The target was ThsB, a TIR-like domain protein of Thoeris, a bacterial defence system against phages.

Target sequence: MANPRAFISFDFDNNSSEKLLFVGQTKNSKTPFDIEDWSSKTHLPQNEWEKIIHGKINKCNILIVLIGKNMSSATGVKKEIDFAREHNVPVFGIYVGGADEKSNLPSNLQRNRVIPWEWNRISSAIDQLMKEGKNS

The starting design was an 84-residue minibinder: SRRRRLRRRARRKVERLLKKYGGLTIKNVHVMPAEDFGMDVVVFHLEDKDGKEYTAVYWPDDDVVILLKEDGKVVDLEDYLKSQ

The predicted pose of the binder on its target:
Amino acid sequence: MANPRAFISFDFDNNSSEKLLFVGQTKNSKTPFDIEDWSSKTHLPQNEWEKIIHGKINKCNILIVLIGKNMSSATGVKKEIDFAREHNVPVFGIYVGGADEKSNLPSNLQRNRVIPWEWNRISSAIDQLMKEGKNS
Amino acid sequence: SRRRRLRRRARRKVERLLKKYGGLTIKNVHVMPAEDFGMDVVVFHLEDKDGKEYTAVYWPDDDVVILLKEDGKVVDLEDYLKSQ
Repeated sequence: MANPRAFISFDFDNNSSEKLLFVGQTKNSKTPFDIEDWSSKTHLPQNEWEKIIHGKINKCNILIVLIGKNMSSATGVKKEIDFAREHNVPVFGIYVGGADEKSNLPSNLQRNRVIPWEWNRISSAIDQLMKEGKNS
Repeated sequence: SRRRRLRRRARRKVERLLKKYGGLTIKNVHVMPAEDFGMDVVVFHLEDKDGKEYTAVYWPDDDVVILLKEDGKVVDLEDYLKSQ
């Protein structure tokens, strides 16, 4: 059985460090899932970029959203959640960068699907989401 | 190779900080592509004397090492070591 494949949605302007550290921690901990890496093909038109992201998310089992303090202004994250829902890809969020239960969420993500950055809870969330949506 | 030189530069920087301030030891070091940013970075698996594990990343373009704290907060490694 292949590892679950996850796309990491994050606020590029504010949470790039957290994304790198999350992926790094995954590799340090030998977590049993793969990351669908984002390709930076800067020579492509913007609408082709959205098609690529759409395709990448469609290849994934899970969308993981890193929830920082500036999430209400992160419109790309909202779009990626919409794309996941279109492909029946289950979504959960992780608080990063000092965000917590009082922080804003993308309007299309419910708070009961967002957890603290605790590796046992992240592993359990992945196991649960592998029983949801397209994965069921 | 370019990746080998990057890893050596990053390791030397982190080792200098750990020698100066103490508190953590290097458990593993590896180069990781950061495709979102079009570069390679260097990932460190660090451990304190109680066995608690930390992840840190060297950003070559900025010449900084960032460390992940338990609550998902990111700090500069040197600042973290000074505060311990």

The site centred on a target helix running from Ser16 to Lys27, flanked by loops bearing Phe10, Phe12, Asn28 and Trp117. The binder lay against it with four strands and their adjoining loops. Each mutant of the binder was made from the running best and compared with it. All structures and binding outcomes were computed, and none was measured in a laboratory.

## Mutant 1: position 68

Leucine 68, which touched target Leu21 and Trp117 from the binder's fourth strand, was changed to asparagine. Predicted affinity fell sharply. Asn68 kept Trp117 but lost Leu21, suggesting that in these surroundings the polar side chain fitted poorly against the helix.

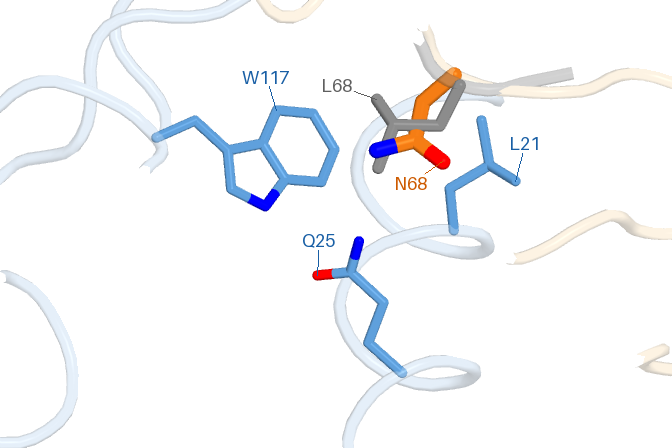
Leucine 68 (gray) to asparagine (orange), with target Leu21, Gln25 and Trp117 in blue. Here and below, any dashes link polar atoms that lie close in one sampled model; the text counts only contacts that most of the models share.

## Mutant 2: positions 45 and 70

Histidine 45 to phenylalanine came with glutamate 70 to asparagine. His45, on the second strand, touched target Asn28, while the loop residue Glu70 only grazed target Trp117. The mutant ranked higher and became the running best. Phe45 spread across target Gly24, Lys27 and Asn28, whereas Asn70 made no lasting contact. Glycine leaves an open patch on a helix that a nonpolar ring can cover, a plausible source of the gain, although the two mutations were not separated.

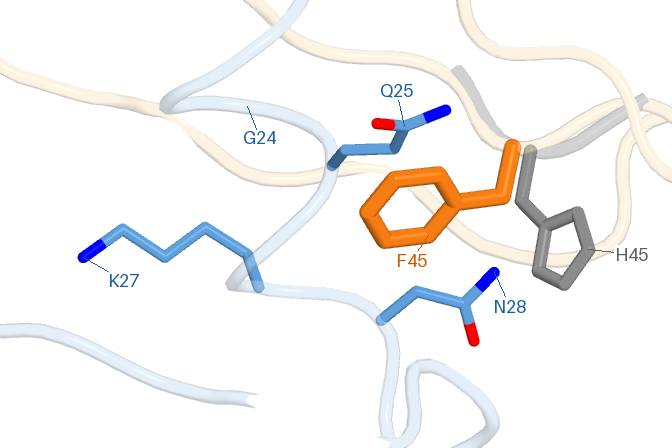
Histidine 45 to phenylalanine, with target Gly24, Gln25, Lys27 and Asn28.

## Mutant 3: position 37

Phenylalanine 37, a loop residue nestled among target Phe10, Phe12, Ser16 and Leu20, was mutated to arginine. Predicted binding was much weaker. Arg37 retained only Phe12, and binder Val57 lost target Leu20. This largely hydrophobic cluster probably offered little compensation for stripping water from a charged group.

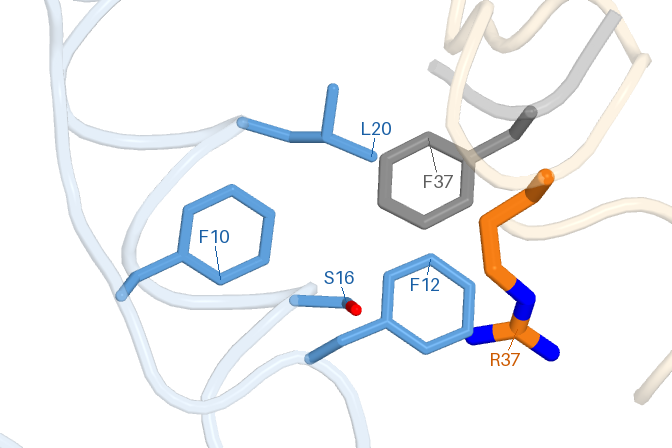
Phenylalanine 37 to arginine, with target Phe10, Phe12, Ser16 and Leu20.

## Mutant 4: position 59

Tryptophan 59, resting on target Leu20 from the third strand, was changed to leucine. This was predicted to improve binding and was carried forward. Leu59 only brushed Leu20, and binder Val57 lost its contact with that residue, so the contacts did not explain the gain. Perhaps the bulky indole had crowded the interface.

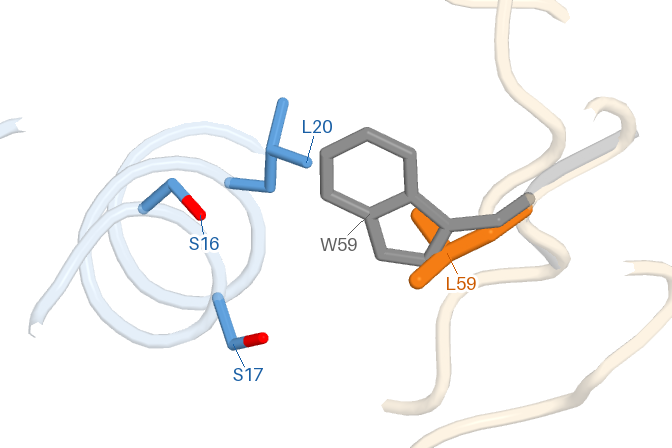
Tryptophan 59 to leucine, with target Ser16, Ser17 and Leu20.

## Mutant 5: positions 30 and 45

Histidine 30 to arginine was paired with phenylalanine 45 to valine. His30, on the first strand, skimmed target Lys27, and Phe45 covered target Gly24, Lys27 and Asn28. The pair ranked lower. Arg30 lay against Lys27 and hydrogen-bonded to its backbone, but Val45 reached only Asn28, and binder Glu47 lost its salt bridge to target Lys30. These losses apparently outweighed the new bond.

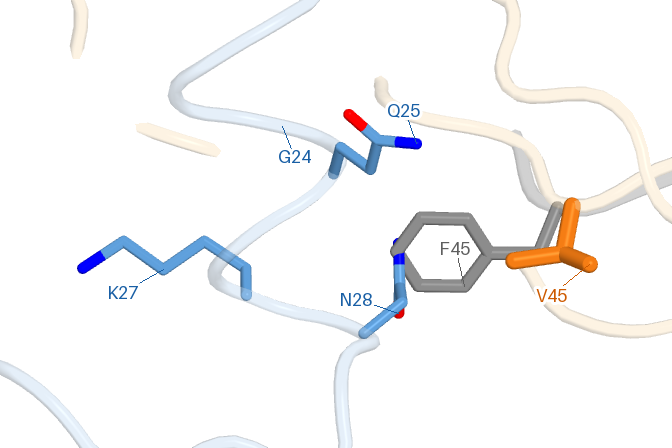
Phenylalanine 45 to valine, with target Gly24, Gln25, Lys27 and Asn28.

## Mutant 6: position 68

Leucine 68, in contact with target Leu21 and Trp117, was changed to isoleucine. The swap was predicted to impair binding severely, and the complex could not be modelled with confidence. Isoleucine is equally large but branches nearer the backbone, so shape may have been the problem.

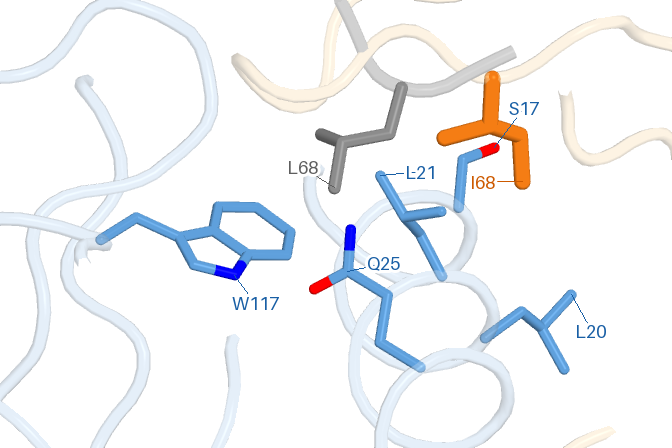
Leucine 68 to isoleucine, with target Ser17, Leu20, Leu21, Gln25 and Trp117.

## Mutant 7: position 32

Methionine 32, stretching from the first strand over target Val23, Gly24 and Lys27, was mutated to arginine. Predicted affinity fell steeply. No reliable binding arrangement emerged, so the reason remained conjectural: a positive charge would suit neither the nonpolar Val23 nor the like-charged Lys27.

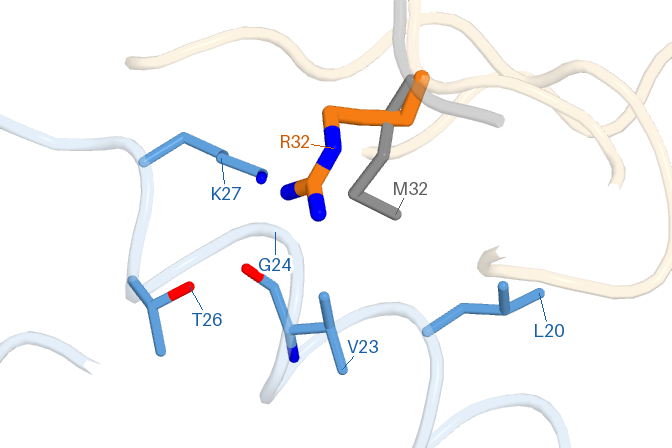
Methionine 32 to arginine, overlaid on the earlier design's pose, with target Val23, Gly24 and Lys27.

## Mutant 8: positions 45 and 68

Phenylalanine 45 to valine accompanied leucine 68 to aspartate. Phe45 spanned target Gly24, Lys27 and Asn28, while Leu68 met target Leu21 and Trp117. The mutant ranked far lower. Val45 kept only Asn28, Asp68 had no stable partner, and binder Glu47 and Glu53 lost their salt bridges to target Lys30. Both the missing ring and a carboxylate beside hydrophobic residues could have contributed.

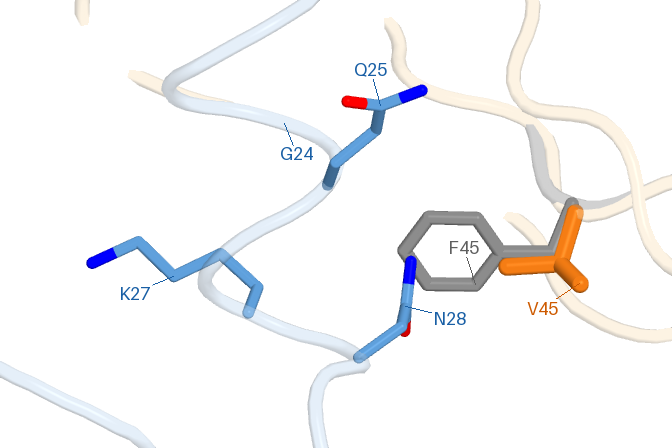
Phenylalanine 45 to valine, with target Gly24, Gln25, Lys27 and Asn28.

## Mutant 9: positions 68 and 74

Leucine 68 to asparagine was combined with valine 74 to alanine. Leu68 touched target Leu21 and Trp117, and the loop residue Val74 touched target Glu18 and Leu21. Together they were predicted to boost binding, and both entered the running best.

Asn68 now contacted both Leu21 and Trp117, while Ala74 only skimmed the helix. Binder Gly72 gained a backbone-to-backbone hydrogen bond with target Gly97, and binder His30 and Thr55 settled against target Lys27 and Gln25, respectively. Asn68 alone had ranked far lower in the starting design, so the smaller alanine may have let this region seat differently. Positions 45, 59 and 70 had also changed since then, however, and could have altered the response.

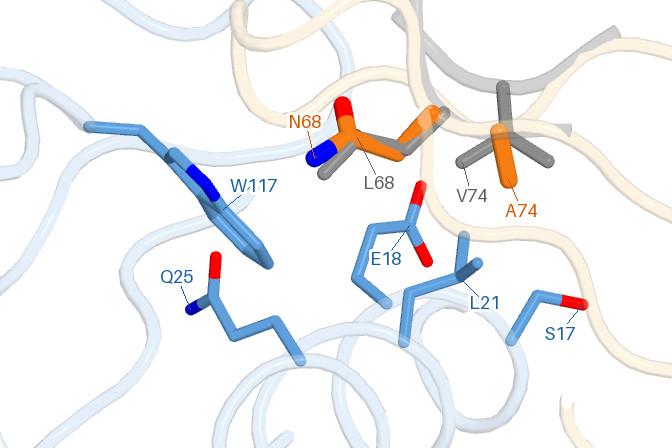
Leucine 68 to asparagine and valine 74 to alanine, with target Ser17, Glu18, Leu21, Gln25 and Trp117.

## Mutant 10: position 36

Aspartate 36, a loop residue that formed a salt bridge with target Lys19 and touched target Ser40, was changed to serine. Predicted binding was weaker. Ser36 hydrogen-bonded to Lys19 and to the backbone of target Ser39, but these neutral bonds seemingly could not replace the charge pair.

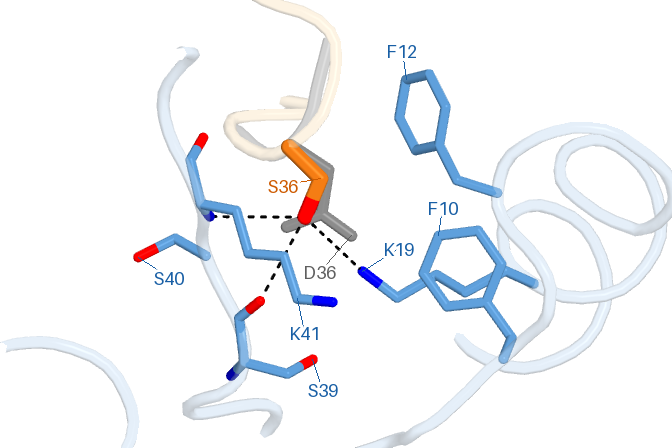
Aspartate 36 to serine, with target Lys19, Ser39 and Ser40.

## Mutant 11: positions 36 and 57

Aspartate 36 to tyrosine came with valine 57 to phenylalanine. Asp36 engaged target Lys19 and Ser40, and Val57, on the third strand, sat against target Leu21. Predicted affinity fell a long way, and the binder's placement was uncertain. Tyrosine removed the negative charge, and either ring might have been too bulky.

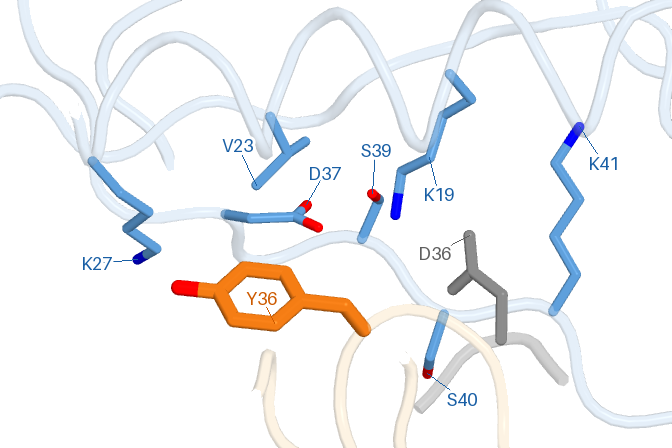
Aspartate 36 to tyrosine, overlaid on the earlier design's pose, with target Lys19, Ser39 and Ser40.

## Mutant 12: positions 45 and 66

Phenylalanine 45 to valine was joined by isoleucine 66 to glycine. Phe45 covered target Gly24, Lys27 and Asn28, while Ile66, on the fourth strand, met target Ser17 and Leu21. This was predicted to diminish binding greatly. Val45 held only Asn28, and Gly66 scarcely reached Leu21. Thinner packing at both ends of the helix was a likely cause, and glycine may also have loosened the strand.

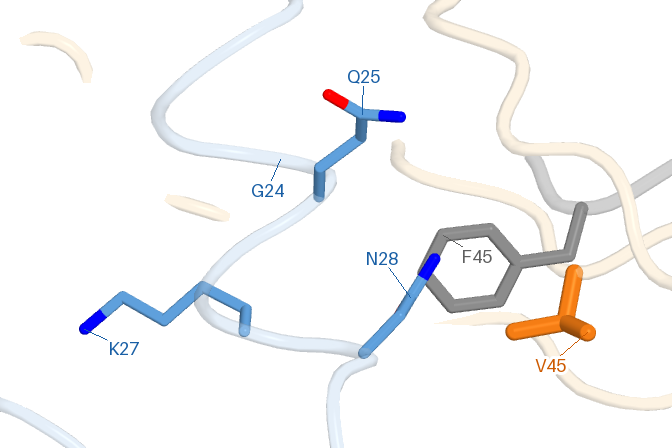
Phenylalanine 45 to valine, with target Gly24, Gln25, Lys27 and Asn28.

## Mutant 13: positions 37 and 68

The mutations were phenylalanine 37 to glutamate and asparagine 68 to glutamine. Phe37 sat among target Phe10, Phe12, Ser16 and Leu20, and Asn68 against target Leu21 and Trp117. The combination ranked lower. Gln68 kept both partners and added a hydrogen bond to target Gln25, but Glu37 touched only Leu20. Lost aromatic packing was the likelier cost, though neither mutation was tested alone.

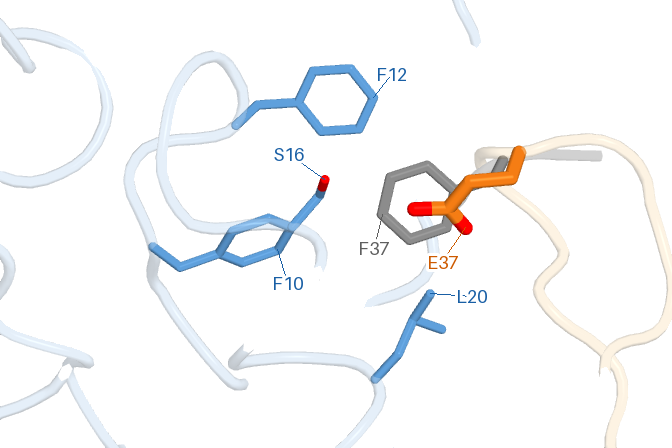
Phenylalanine 37 to glutamate, with target Phe10, Phe12, Ser16 and Leu20.

## Mutant 14: positions 45 and 57

Phenylalanine 45, over target Gly24, Lys27 and Asn28, was changed to leucine, and valine 57, against target Leu21, to arginine. Predicted binding was far weaker, with no trustworthy model of the complex. A long, charged side chain facing Leu21 may have disrupted the fit, but its effect could not be separated from the loss of the ring.

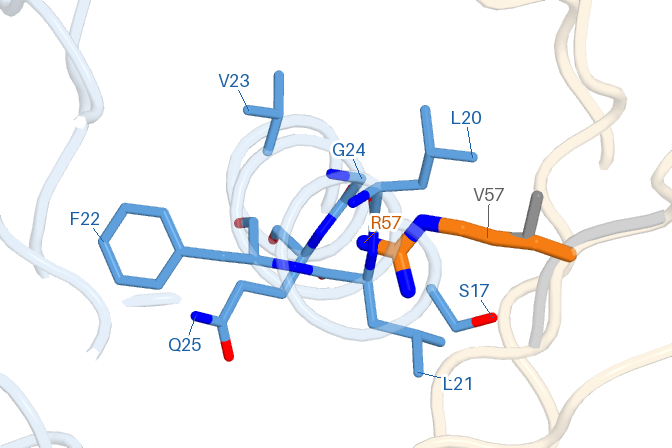
Valine 57 to arginine, overlaid on the earlier design's pose, with target Leu20, Leu21 and Gly24.

## Mutant 15: position 32

Methionine 32, lying across target Val23, Gly24 and Lys27, was mutated to phenylalanine. The change was predicted to impair binding. Phe32 kept Val23 and Lys27 but lost Gly24, suggesting that a rigid ring followed this surface less closely than flexible methionine.

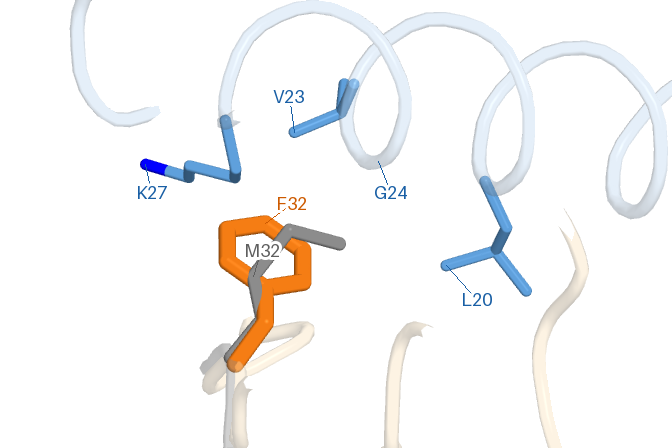
Methionine 32 to phenylalanine, with target Leu20, Val23, Gly24 and Lys27.

## Mutant 16: position 69

Lysine 69, a loop residue without a persistent target contact, was changed to leucine. Predicted affinity was essentially unchanged, and the mutation was not kept. Leu69 also stayed clear of the target, which probably explained why its chemistry mattered little.

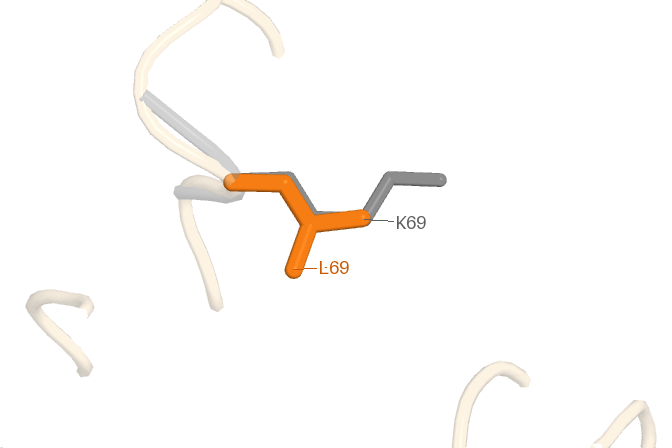
Lysine 69 to leucine, with no target residue near enough to draw.

## Mutant 17: positions 37 and 67

Phenylalanine 37 to methionine was paired with leucine 67 to methionine. Phe37 contacted target Phe10, Phe12, Ser16 and Leu20, while Leu67, on the fourth strand, grazed target Leu21. Predicted affinity fell. Met67 reached target Glu18, Leu21 and Trp117, but Met37 kept only Leu20, and binder Ile66 lost target Ser17 and Leu21. The new packing apparently did not repay those losses.

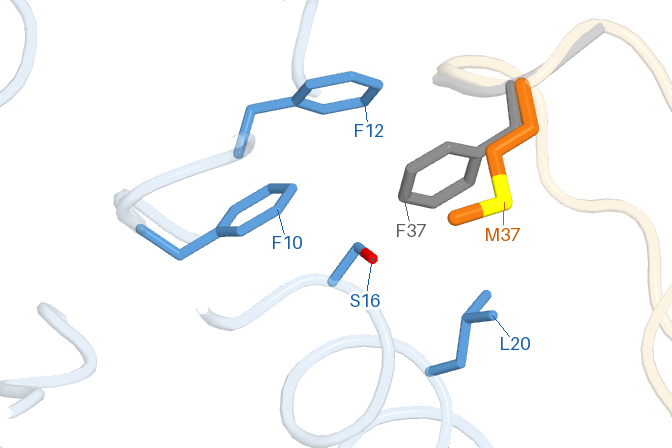
Phenylalanine 37 to methionine, with target Phe10, Phe12, Ser16 and Leu20.

## Mutant 18: positions 45 and 74

Phenylalanine 45 to proline accompanied alanine 74 to proline. Phe45 spanned target Gly24, Lys27 and Asn28, and Ala74 lightly touched target Ser17, Glu18 and Leu21. The mutant ranked lower. Pro74 pressed closer to those same neighbours, but Pro45 retained only Asn28, and binder Glu53 lost its bonds to target Asn28 and Lys30. Proline lacks a backbone amide hydrogen and may also have disturbed the second strand.

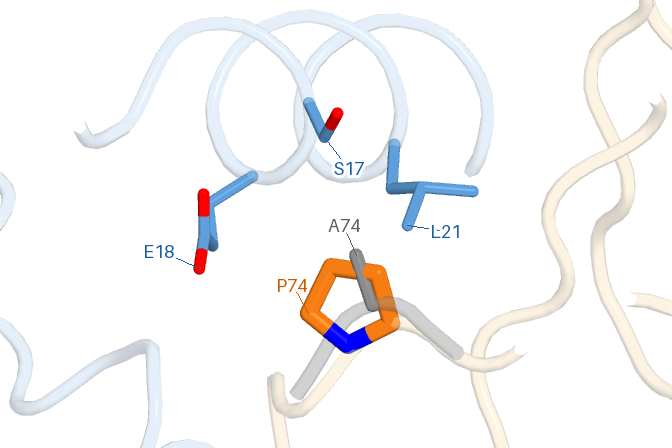
Alanine 74 to proline, with target Ser17, Glu18 and Leu21.

## Mutant 19: positions 45 and 68

Phenylalanine 45, covering target Gly24, Lys27 and Asn28, was changed to alanine, as was asparagine 68, beside target Leu21 and Trp117. The pair was predicted to diminish binding. Ala45 kept only Asn28, and Ala68 only Trp117. Binder Thr55 picked up contacts with Gly24 and Asn28, but binder Glu53 again lost its polar bonds. The methyl groups probably left too much of the helix uncovered.

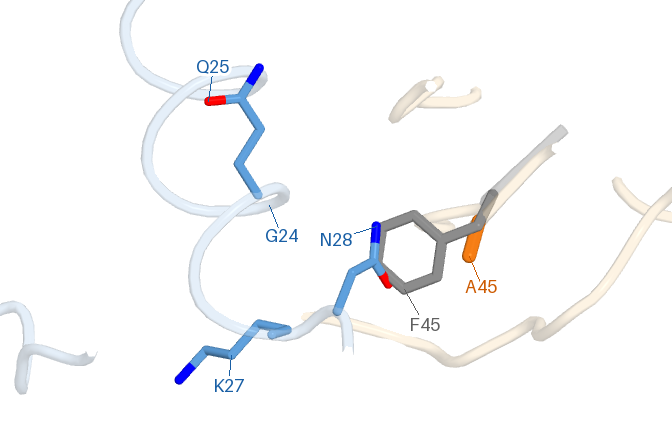
Phenylalanine 45 to alanine, with target Gly24, Gln25, Lys27 and Asn28.

## What the predictions favored

The best design overall was mutant 9, which ranked far higher than the start and had a confidently modelled interface. It carried histidine 45 to phenylalanine, tryptophan 59 to leucine, leucine 68 to asparagine, glutamate 70 to asparagine and valine 74 to alanine.

Final sequence: SRRRRLRRRARRKVERLLKKYGGLTIKNVHVMPAEDFGMDVVVFFLEDKDGKEYTAVYLPDDDVVILNKNDGKAVDLEDYLKSQ

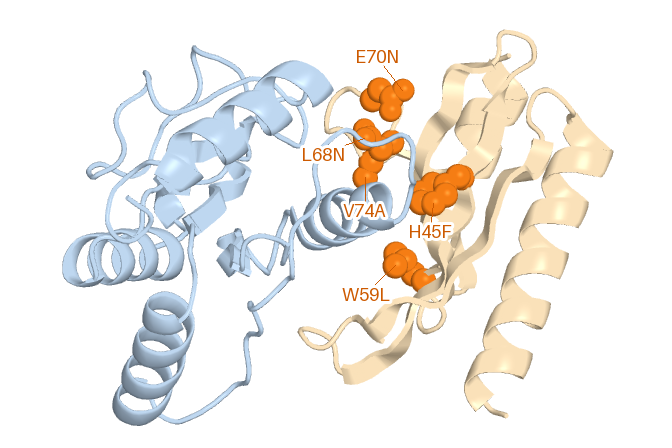
The final complex, with the target pale blue, the binder pale orange and the side chains that differ from the start as orange spheres.

The predictions favored an aromatic ring near each end of the target helix: binder Phe37 against target Phe10, Phe12 and Leu20, and binder Phe45 over target Gly24, Lys27 and Asn28. Between them, they favored flexible, nonpolar Met32 and aliphatic Val57 and Ile66 on the binder, with leucine preferred to tryptophan at 59. The evidence for positions 45, 57 and 66 came only from paired mutations.

At the rim, binder Asp36 was preferred opposite target Lys19, and binder Glu47 and Glu53, never mutated, paired with target Lys30. Binder position 68 depended on context: asparagine was favored only in the later design with Ala74, where it reached both target Leu21 and Trp117.

The predictions argued against placing charges on the hydrophobic patches, replacing either ring, or putting isoleucine at 68. Added hydrogen bonds did not rescue mutants that gave up the aromatic packing or the salt bridge to target Lys19.